Target, profilin-1 (pfn-1) from Caenorhabditis elegans: MSGWNAYIDTMTAAAPSIKRCAIVGAADGSVWARTEADNVFKASEEELKTFVALFNDVTQVPAKGADIEGVHYVVPRTEESLIFGKKENTGFFAVKTKSAVLIAVYEGPNEVAAQVRKAVESMQTYLNNAGY

Starting nanobody, numbered sequentially along the chain: EVQLVESGGGLVQPGGSLTLSCAASGFTFDDYGLAWYRQAPGKKRELVAGISSGGDTVYMDSVKGRFTISRDNAKNSVYLQMNSLRAEDTAVYYCAAPSPEGYGFDYWGQGTLVTVSS

In silico complex, binder last:
Amino acid sequence: MSGWNAYIDTMTAAAPSIKRCAIVGAADGSVWARTEADNVFKASEEELKTFVALFNDVTQVPAKGADIEGVHYVVPRTEESLIFGKKENTGFFAVKTKSAVLIAVYEGPNEVAAQVRKAVESMQTYLNNAGY
Amino acid sequence: EVQLVESGGGLVQPGGSLTLSCAASGFTFDDYGLAWYRQAPGKKRELVAGISSGGDTVYMDSVKGRFTISRDNAKNSVYLQMNSLRAEDTAVYYCAAPSPEGYGFDYWGQGTLVTVSS
Repeated sequence: MSGWNAYIDTMTAAAPSIKRCAIVGAADGSVWARTEADNVFKASEEELKTFVALFNDVTQVPAKGADIEGVHYVVPRTEESLIFGKKENTGFFAVKTKSAVLIAVYEGPNEVAAQVRKAVESMQTYLNNAGY
Repeated sequence: EVQLVESGGGLVQPGGSLTLSCAASGFTFDDYGLAWYRQAPGKKRELVAGISSGGDTVYMDSVKGRFTISRDNAKNSVYLQMNSLRAEDTAVYYCAAPSPEGYGFDYWGQGTLVTVSS
């Protein structure tokens, strides 16, 4: 059920540079909530299934890059539960919780990226503590 | 300590070609993606091209089809082949690498100047 929309609102309020974001199931990439309307997060089910599987071994991701919403990003490095990518003046952050992957797509320089990371990692911690 | 040393810049006529090189040290080169940025006078620094550790590439739209990023892991080097150069390509070009604590391409060198002028 989509009671998860409040968490989307919390992340976008915490980092206004987030253009689109989603919470998806870690096992299958199913969309639990996403930005809607003018800022629809438009990743396909197949793309999300492939994307969440990257967390099975994050050490391989810098070699391949990552695709979100049909856009290919270079992944400069990863951390155990964190993948981030860059393309032109845009990027993404993705973090894994026990049950979900949080994805945020943003626009701006590296200073903006720090705000985005903080927003998604705060939500990651909150959801993990809540058992998700 | 991470070091990135760009070379190969110079003056070139419109339509010409130039190859930029970047020698990298101070990190495990094979494990990371790398990028070229540029900054024209009075403009913001922009990502021109990126290459994953496995060789996958991304390009800004205005250079796609004209520029080619490549890497040689044996030499810890990344290259930018620039063909069909235009006046708007005039800029200082920077090789860039990720930092261990950063969230993007946070290290870059001193840059190499490319001037496209007739």

All structures and binding outcomes here are computed predictions, not measurements.

## Variant 1

In the binder's CDR3, Asp106 to Asn removed a negative charge. The starting design could not be placed reliably on the target, so the contacts of Asp106 were unknown. The variant looked like neither a better nor a worse predicted binder than the start, which remained the running best. Its placement also stayed uncertain.

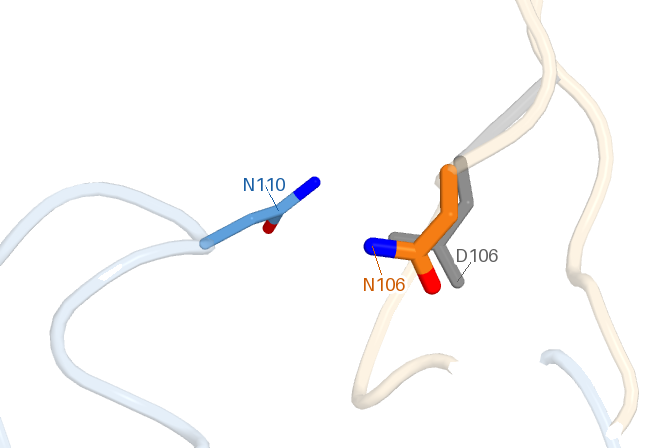
Asp106 to Asn is shown near target Asn110, with the old side chain gray, the new one orange and the target blue. Throughout, dashed lines are the polar contacts of just the one model drawn; the discussion ignores those that don't recur across predictions.

## Variant 2

Asp31 to Tyr in CDR1 was combined with Gly104 to Val in CDR3, neither position having established contacts. Judged against the running best, the pair conferred diminished predicted binding and was dropped. No dependable binding geometry emerged to explain the loss or assign it to either change.

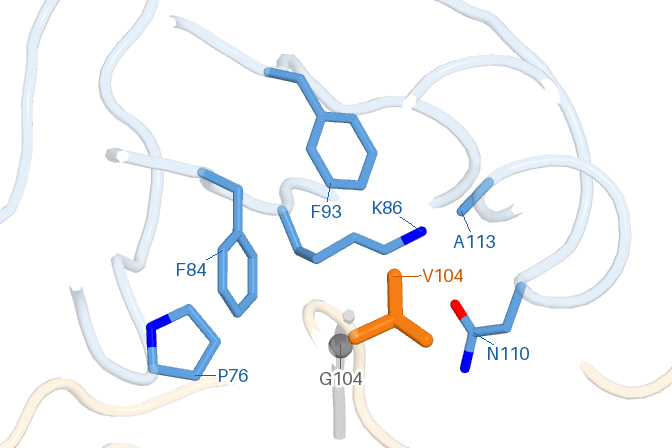
Gly104 to Val is shown among target residues including Pro76, Phe84, Lys86 and Phe93.

## Variant 3

Gly33 to Ala in CDR1 and Pro100 to Trp in CDR3 enlarged two residues whose contacts were likewise unknown. Predicted binding persisted essentially unchanged, and the starting design was kept. The added nonpolar surface did not settle the binder's position.

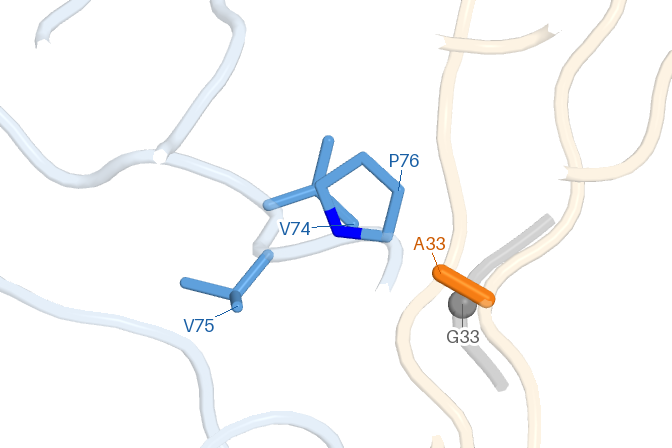
Gly33 to Ala is shown with target Val74, Val75 and Pro76.

## Variant 4

Gly33 to Ala was next paired with Ser99 to Arg in CDR3, again without known prior contacts. Predicted binding rose, and the variant became the running best.

The binder now took a defined position, with Ala33 resting against target Pro76 and the Arg99 backbone hydrogen-bonded to target Arg77. A methyl group plausibly suits the nonpolar proline ring, but Ala33 had brought no gain alongside Trp100, so neither change could be credited alone.

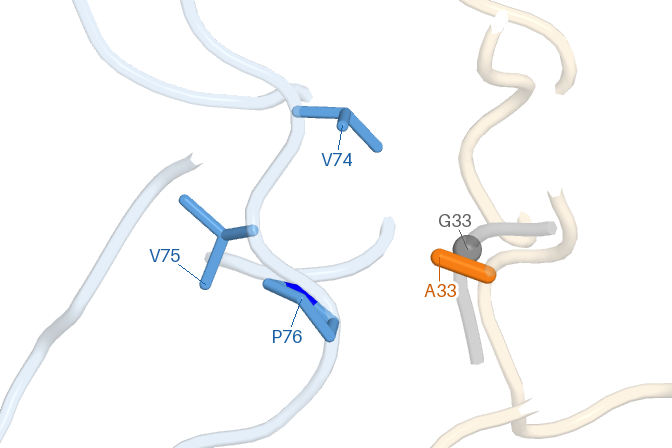
Gly33 to Ala is shown beside target Val74, Val75 and Pro76.

## Variant 5

Gly102 to Asp replaced a CDR3 residue whose backbone hydrogen-bonded to target Arg77. The expected effect on affinity was detrimental, and the change was discarded. The binder could no longer be placed reliably. Although aspartate can pair with arginine, this loop position may need glycine's small size or backbone freedom.

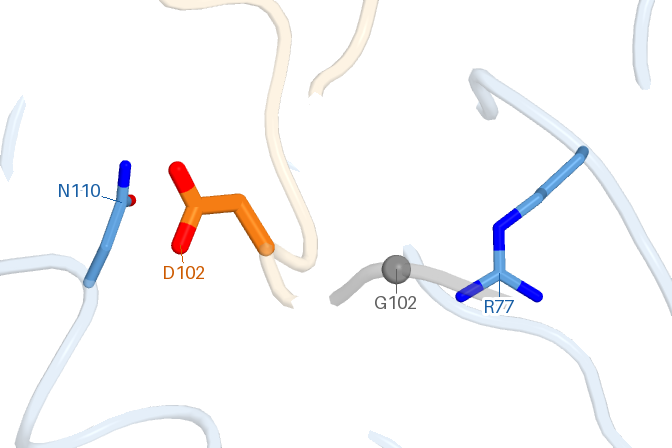
Gly102 to Asp is shown with target Arg77 and Asn110.

## Variant 6

Tyr32 to Trp altered a CDR1 residue with no consistent target contact, while Arg99 to Ser reverted a residue whose backbone bonded to target Arg77. The variant looked like a better predicted binder than the running best and replaced it.

Trp32 only grazed target Pro76, and Ser99 kept the backbone bond, which therefore did not require arginine. Removing a positive charge near Arg77 may have helped, but the contacts did not clearly explain the gain.

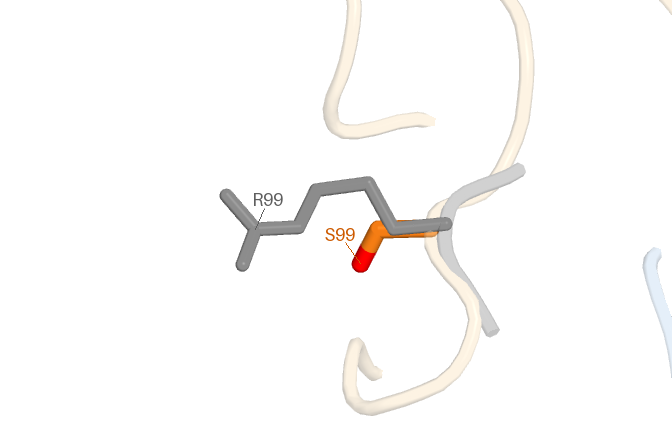
Arg99 to Ser is shown, with no target residue near enough to draw.

## Variant 7

Gly54 to Ala in CDR2 accompanied Pro100 to Asp. Gly54 had brushed target Pro62 and Ala63, and the Pro100 backbone had bonded to target Arg77. Against the running best, the changes conferred weaker modeled binding and were not kept.

Ala54 lay against Ala63, Asp100 retained the bond, and binder Lys44 reached target Pro109. However, binder Ala33 lost its packing with target Pro76, as did binder Phe105 with target Lys86. The binder may have shifted, trading useful contacts for poorer ones.

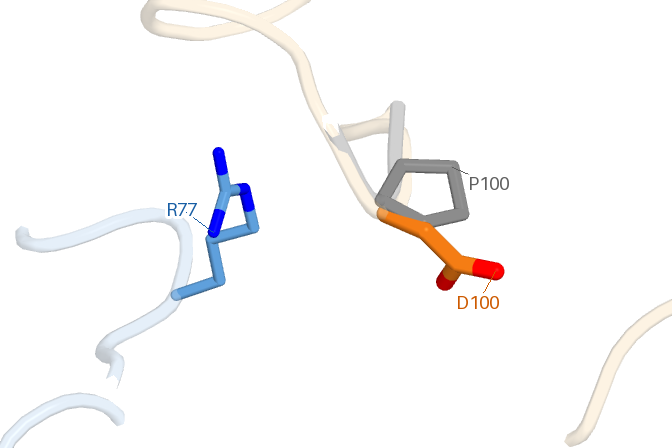
Pro100 to Asp is shown with target Arg77.

## Variant 8

Trp32 to Tyr, Gly102 to Asp and Tyr103 to Thr were made together. Trp32 had skimmed target Pro76, the Gly102 backbone had bonded to target Arg77, and Tyr103 had lain against target Phe93, Ala114 and Arg117. Binding was predicted to deteriorate, so the running best stood.

Tyr32 and Asp102 preserved the earlier contacts, while Thr103 reached Phe93 and Arg117 but not Ala114. Losing the aromatic ring may have mattered, although Asp102 had already been unfavorable alone.

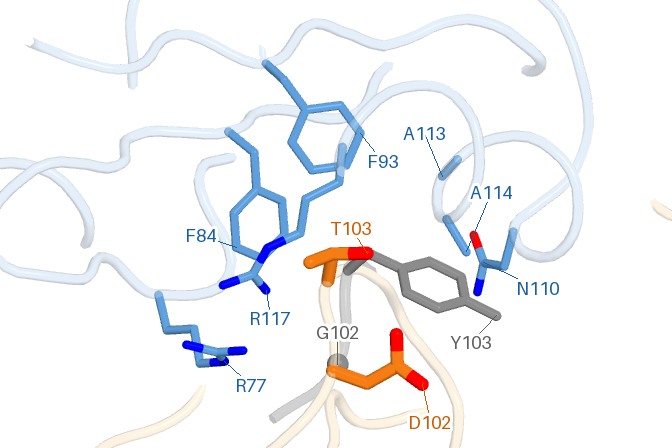
Tyr103 to Thr and Gly102 to Asp are shown with target residues including Arg77, Phe93, Ala114 and Arg117.

## Variant 9

Ile51 to Trp in CDR2 was combined with Phe105 to Trp in CDR3. Ile51 had marginal contact with target Val74. Phe105 had packed against target Val74, Pro76 and Lys86, its backbone hydrogen-bonded to Asn110. Predicted binding dropped sharply, and both changes were rejected.

No reliable placement remained. Tryptophan may have been too bulky at either position or both.

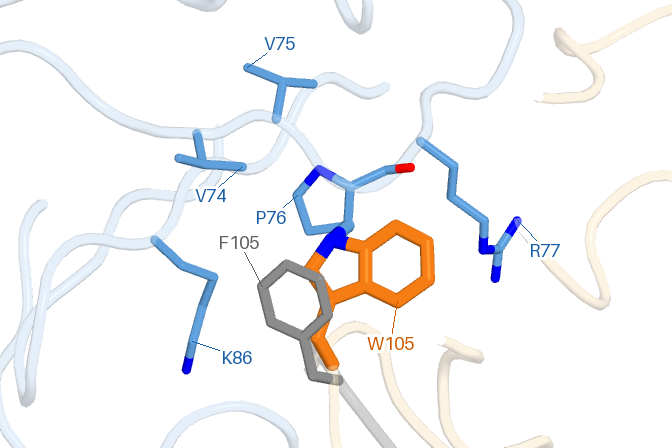
Phe105 to Trp is shown with target Val74, Val75, Pro76, Arg77 and Lys86.

## Variant 10

Ile51 to Val and Ser52 to Gly shortened adjacent CDR2 residues. Ile51 had grazed target Val74, while Ser52 had packed against target Ala63 and hydrogen-bonded to its backbone. The expected effect on affinity was strongly beneficial, and the variant became the running best.

Val51 still grazed Val74, and Gly52 gave up the hydrogen bond, only brushing target Pro62, Ala63 and Val74. Elsewhere, binder Ala33 gained a backbone-to-backbone hydrogen bond with target Pro76, and binder Pro98 settled against target Arg77. Less bulk in CDR2 may have let the other loops seat better, outweighing the lost bond, though neither change was tested separately.

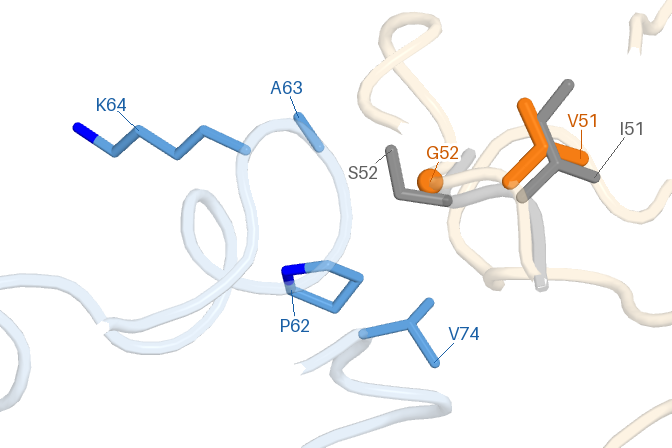
Ser52 to Gly and Ile51 to Val are shown with target Pro62, Ala63, Lys64 and Val74.

## Variant 11

Val58 to Ala in CDR2 came with Pro98 to Tyr in CDR3. Val58 had nestled among target His72, Tyr73, Val74 and Lys87, and Pro98 had rested on target Pro76 and Arg77. The variant looked like a far worse predicted binder than the running best and was discarded.

Its position on the target became uncertain. Alanine may have left a gap against the target's strands, or tyrosine may have disrupted a loop shape held by proline.

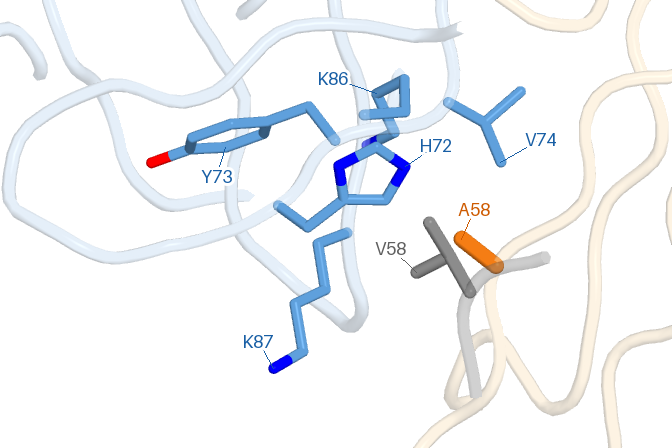
Val58 to Ala is shown with target His72, Tyr73, Val74, Lys86 and Lys87.

## Variant 12

Gly55 to Asp, Ser99 to Thr and Pro100 to Ser were introduced together. Gly55 in CDR2 had lightly touched target Ala63, and the other two had bonded to target Arg77 through their backbones. Judged against the running best, the changes conferred no appreciable difference in predicted binding and were not adopted.

These contacts all survived, although binder Tyr103 lost its packing with target Phe93. Bonding through the backbone probably allowed some side-chain latitude at positions 99 and 100.

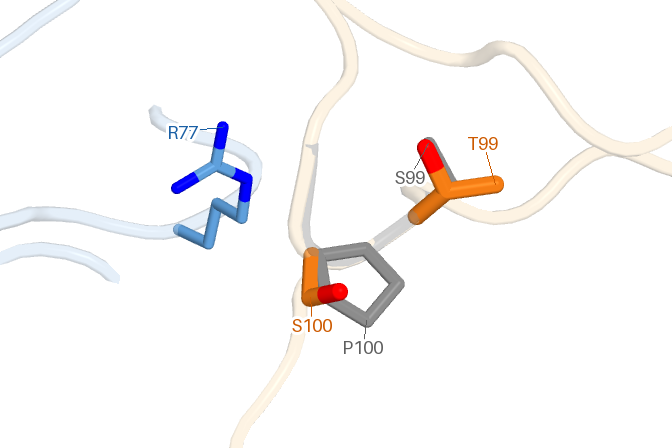
Pro100 to Ser and Ser99 to Thr are shown with target Arg77.

## Variant 13

Trp32 to Tyr was paired with Ser99 to Thr. Trp32 had skimmed target Pro76 and Arg77, and the Ser99 backbone had bonded to Arg77. Binding was predicted to persist about unchanged, leaving the running best in place.

Tyr32 packed against Arg77, Thr99 kept the bond, and binder Ser53 gained a hydrogen bond to the target Pro62 backbone. Packing was lost between binder Pro98 and Arg77 and between binder Tyr103 and target Phe93, perhaps offsetting those gains.

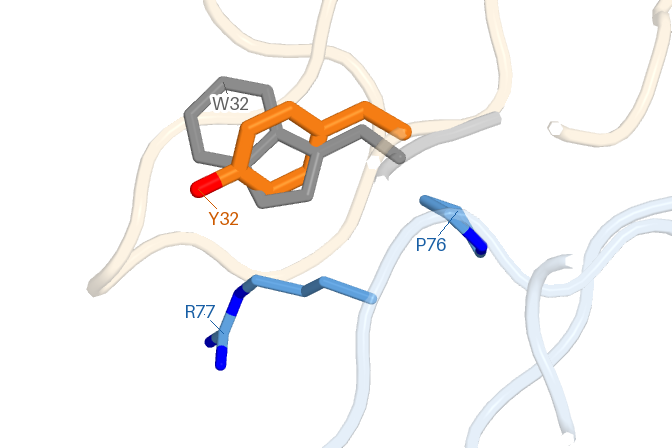
Trp32 to Tyr is shown with target Pro76 and Arg77.

## Variant 14

Asp31 to Thr removed a charge from a residue in slight contact with target Pro62. Modeled binding stayed level, and the change was not carried forward. Thr31 touched Pro62 just as lightly, consistent with a peripheral position. A new hydrogen bond from the binder's Glu101 backbone to target Arg117 brought no evident benefit.

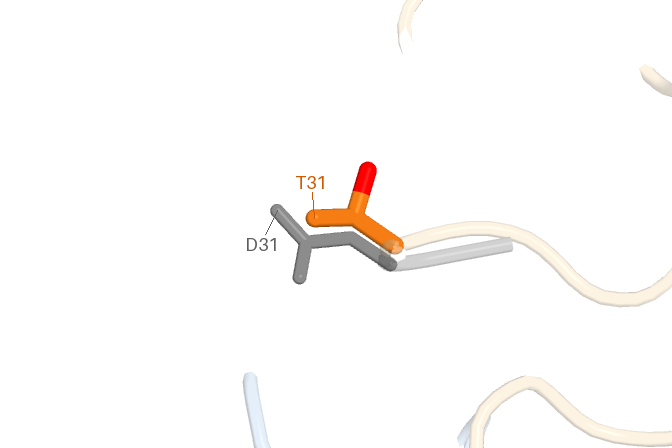
Asp31 to Thr is shown, with no target residue near enough to draw.

## Variant 15

Trp32 to Tyr was combined with Gly54 to Ala. Trp32 had grazed target Pro76 and Arg77, and Gly54 had shared a backbone-to-backbone hydrogen bond with target Ala63. No appreciable effect on affinity was expected, and the running best was retained.

Tyr32 leaned on Arg77, and Ala54 exchanged the bond for packing against Ala63. Binder Tyr103 left target Ala114 and gained Leu82 and Phe84. Tolerance of Ala54 here suggested that Asp100 was the likelier liability in variant 7, although the backgrounds differed.

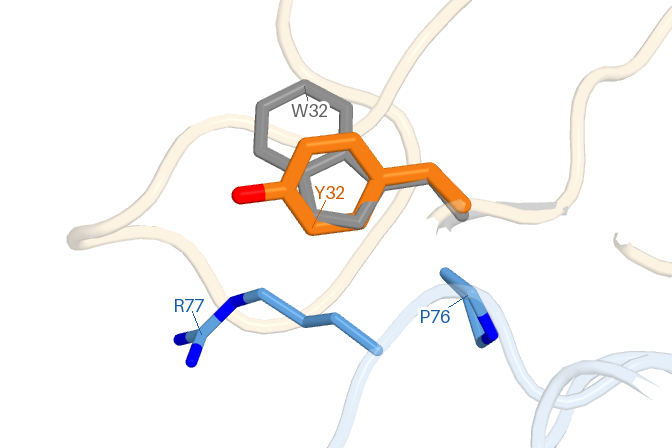
Trp32 to Tyr is shown beside target Pro76 and Arg77.

## Design and target preferences

Variant 10 was the overall best, with far better predicted binding than the start. It carried Tyr32 to Trp, Gly33 to Ala, Ile51 to Val and Ser52 to Gly.

Final sequence: EVQLVESGGGLVQPGGSLTLSCAASGFTFDDWALAWYRQAPGKKRELVAGVGSGGDTVYMDSVKGRFTISRDNAKNSVYLQMNSLRAEDTAVYYCAAPSPEGYGFDYWGQGTLVTVSS

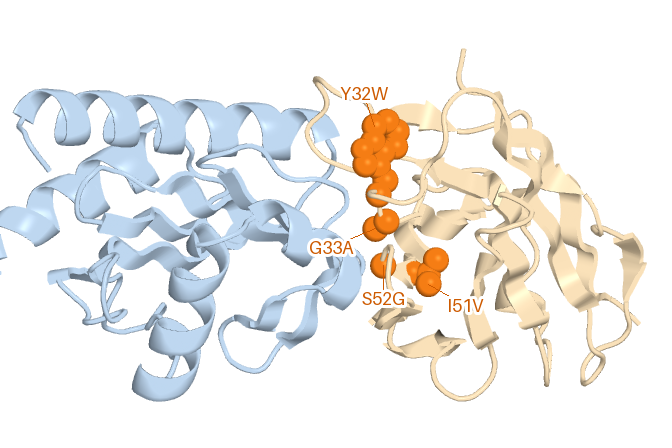
The final complex is shown with the target pale blue, the binder pale orange and side chains differing from the start as orange spheres.

The predictions favored nonpolar packing around target Val74 and Pro76, supplied by the binder's small Ala33, branched Val58, cyclic Pro98 and aromatic Phe105. Binder Tyr103 laid another ring against target Phe93 and the helix bearing Ala113, Ala114 and Arg117. Hydrogen bonding came largely from backbone: binder Ser99, Pro100 and Gly102 engaged target Arg77, while binder Ser53 and Gly54 engaged target Pro62 and Ala63. Binder Asp56 also bonded to target His72, and framework Leu47, Met60 and Asp61 covered target Lys86 to Glu88, including a salt bridge from Asp61 to Lys87, but these binder positions were never varied.

The predictions further favored small residues at binder positions 51 and 52 together, and glycine at 102, while leaving latitude at 31, 32, 55 and 99. They disfavored aspartate at 102 and possibly at 100. On evidence from paired changes only, they also argued against tryptophans at 51 and 105, and against shrinking Val58 while enlarging Pro98.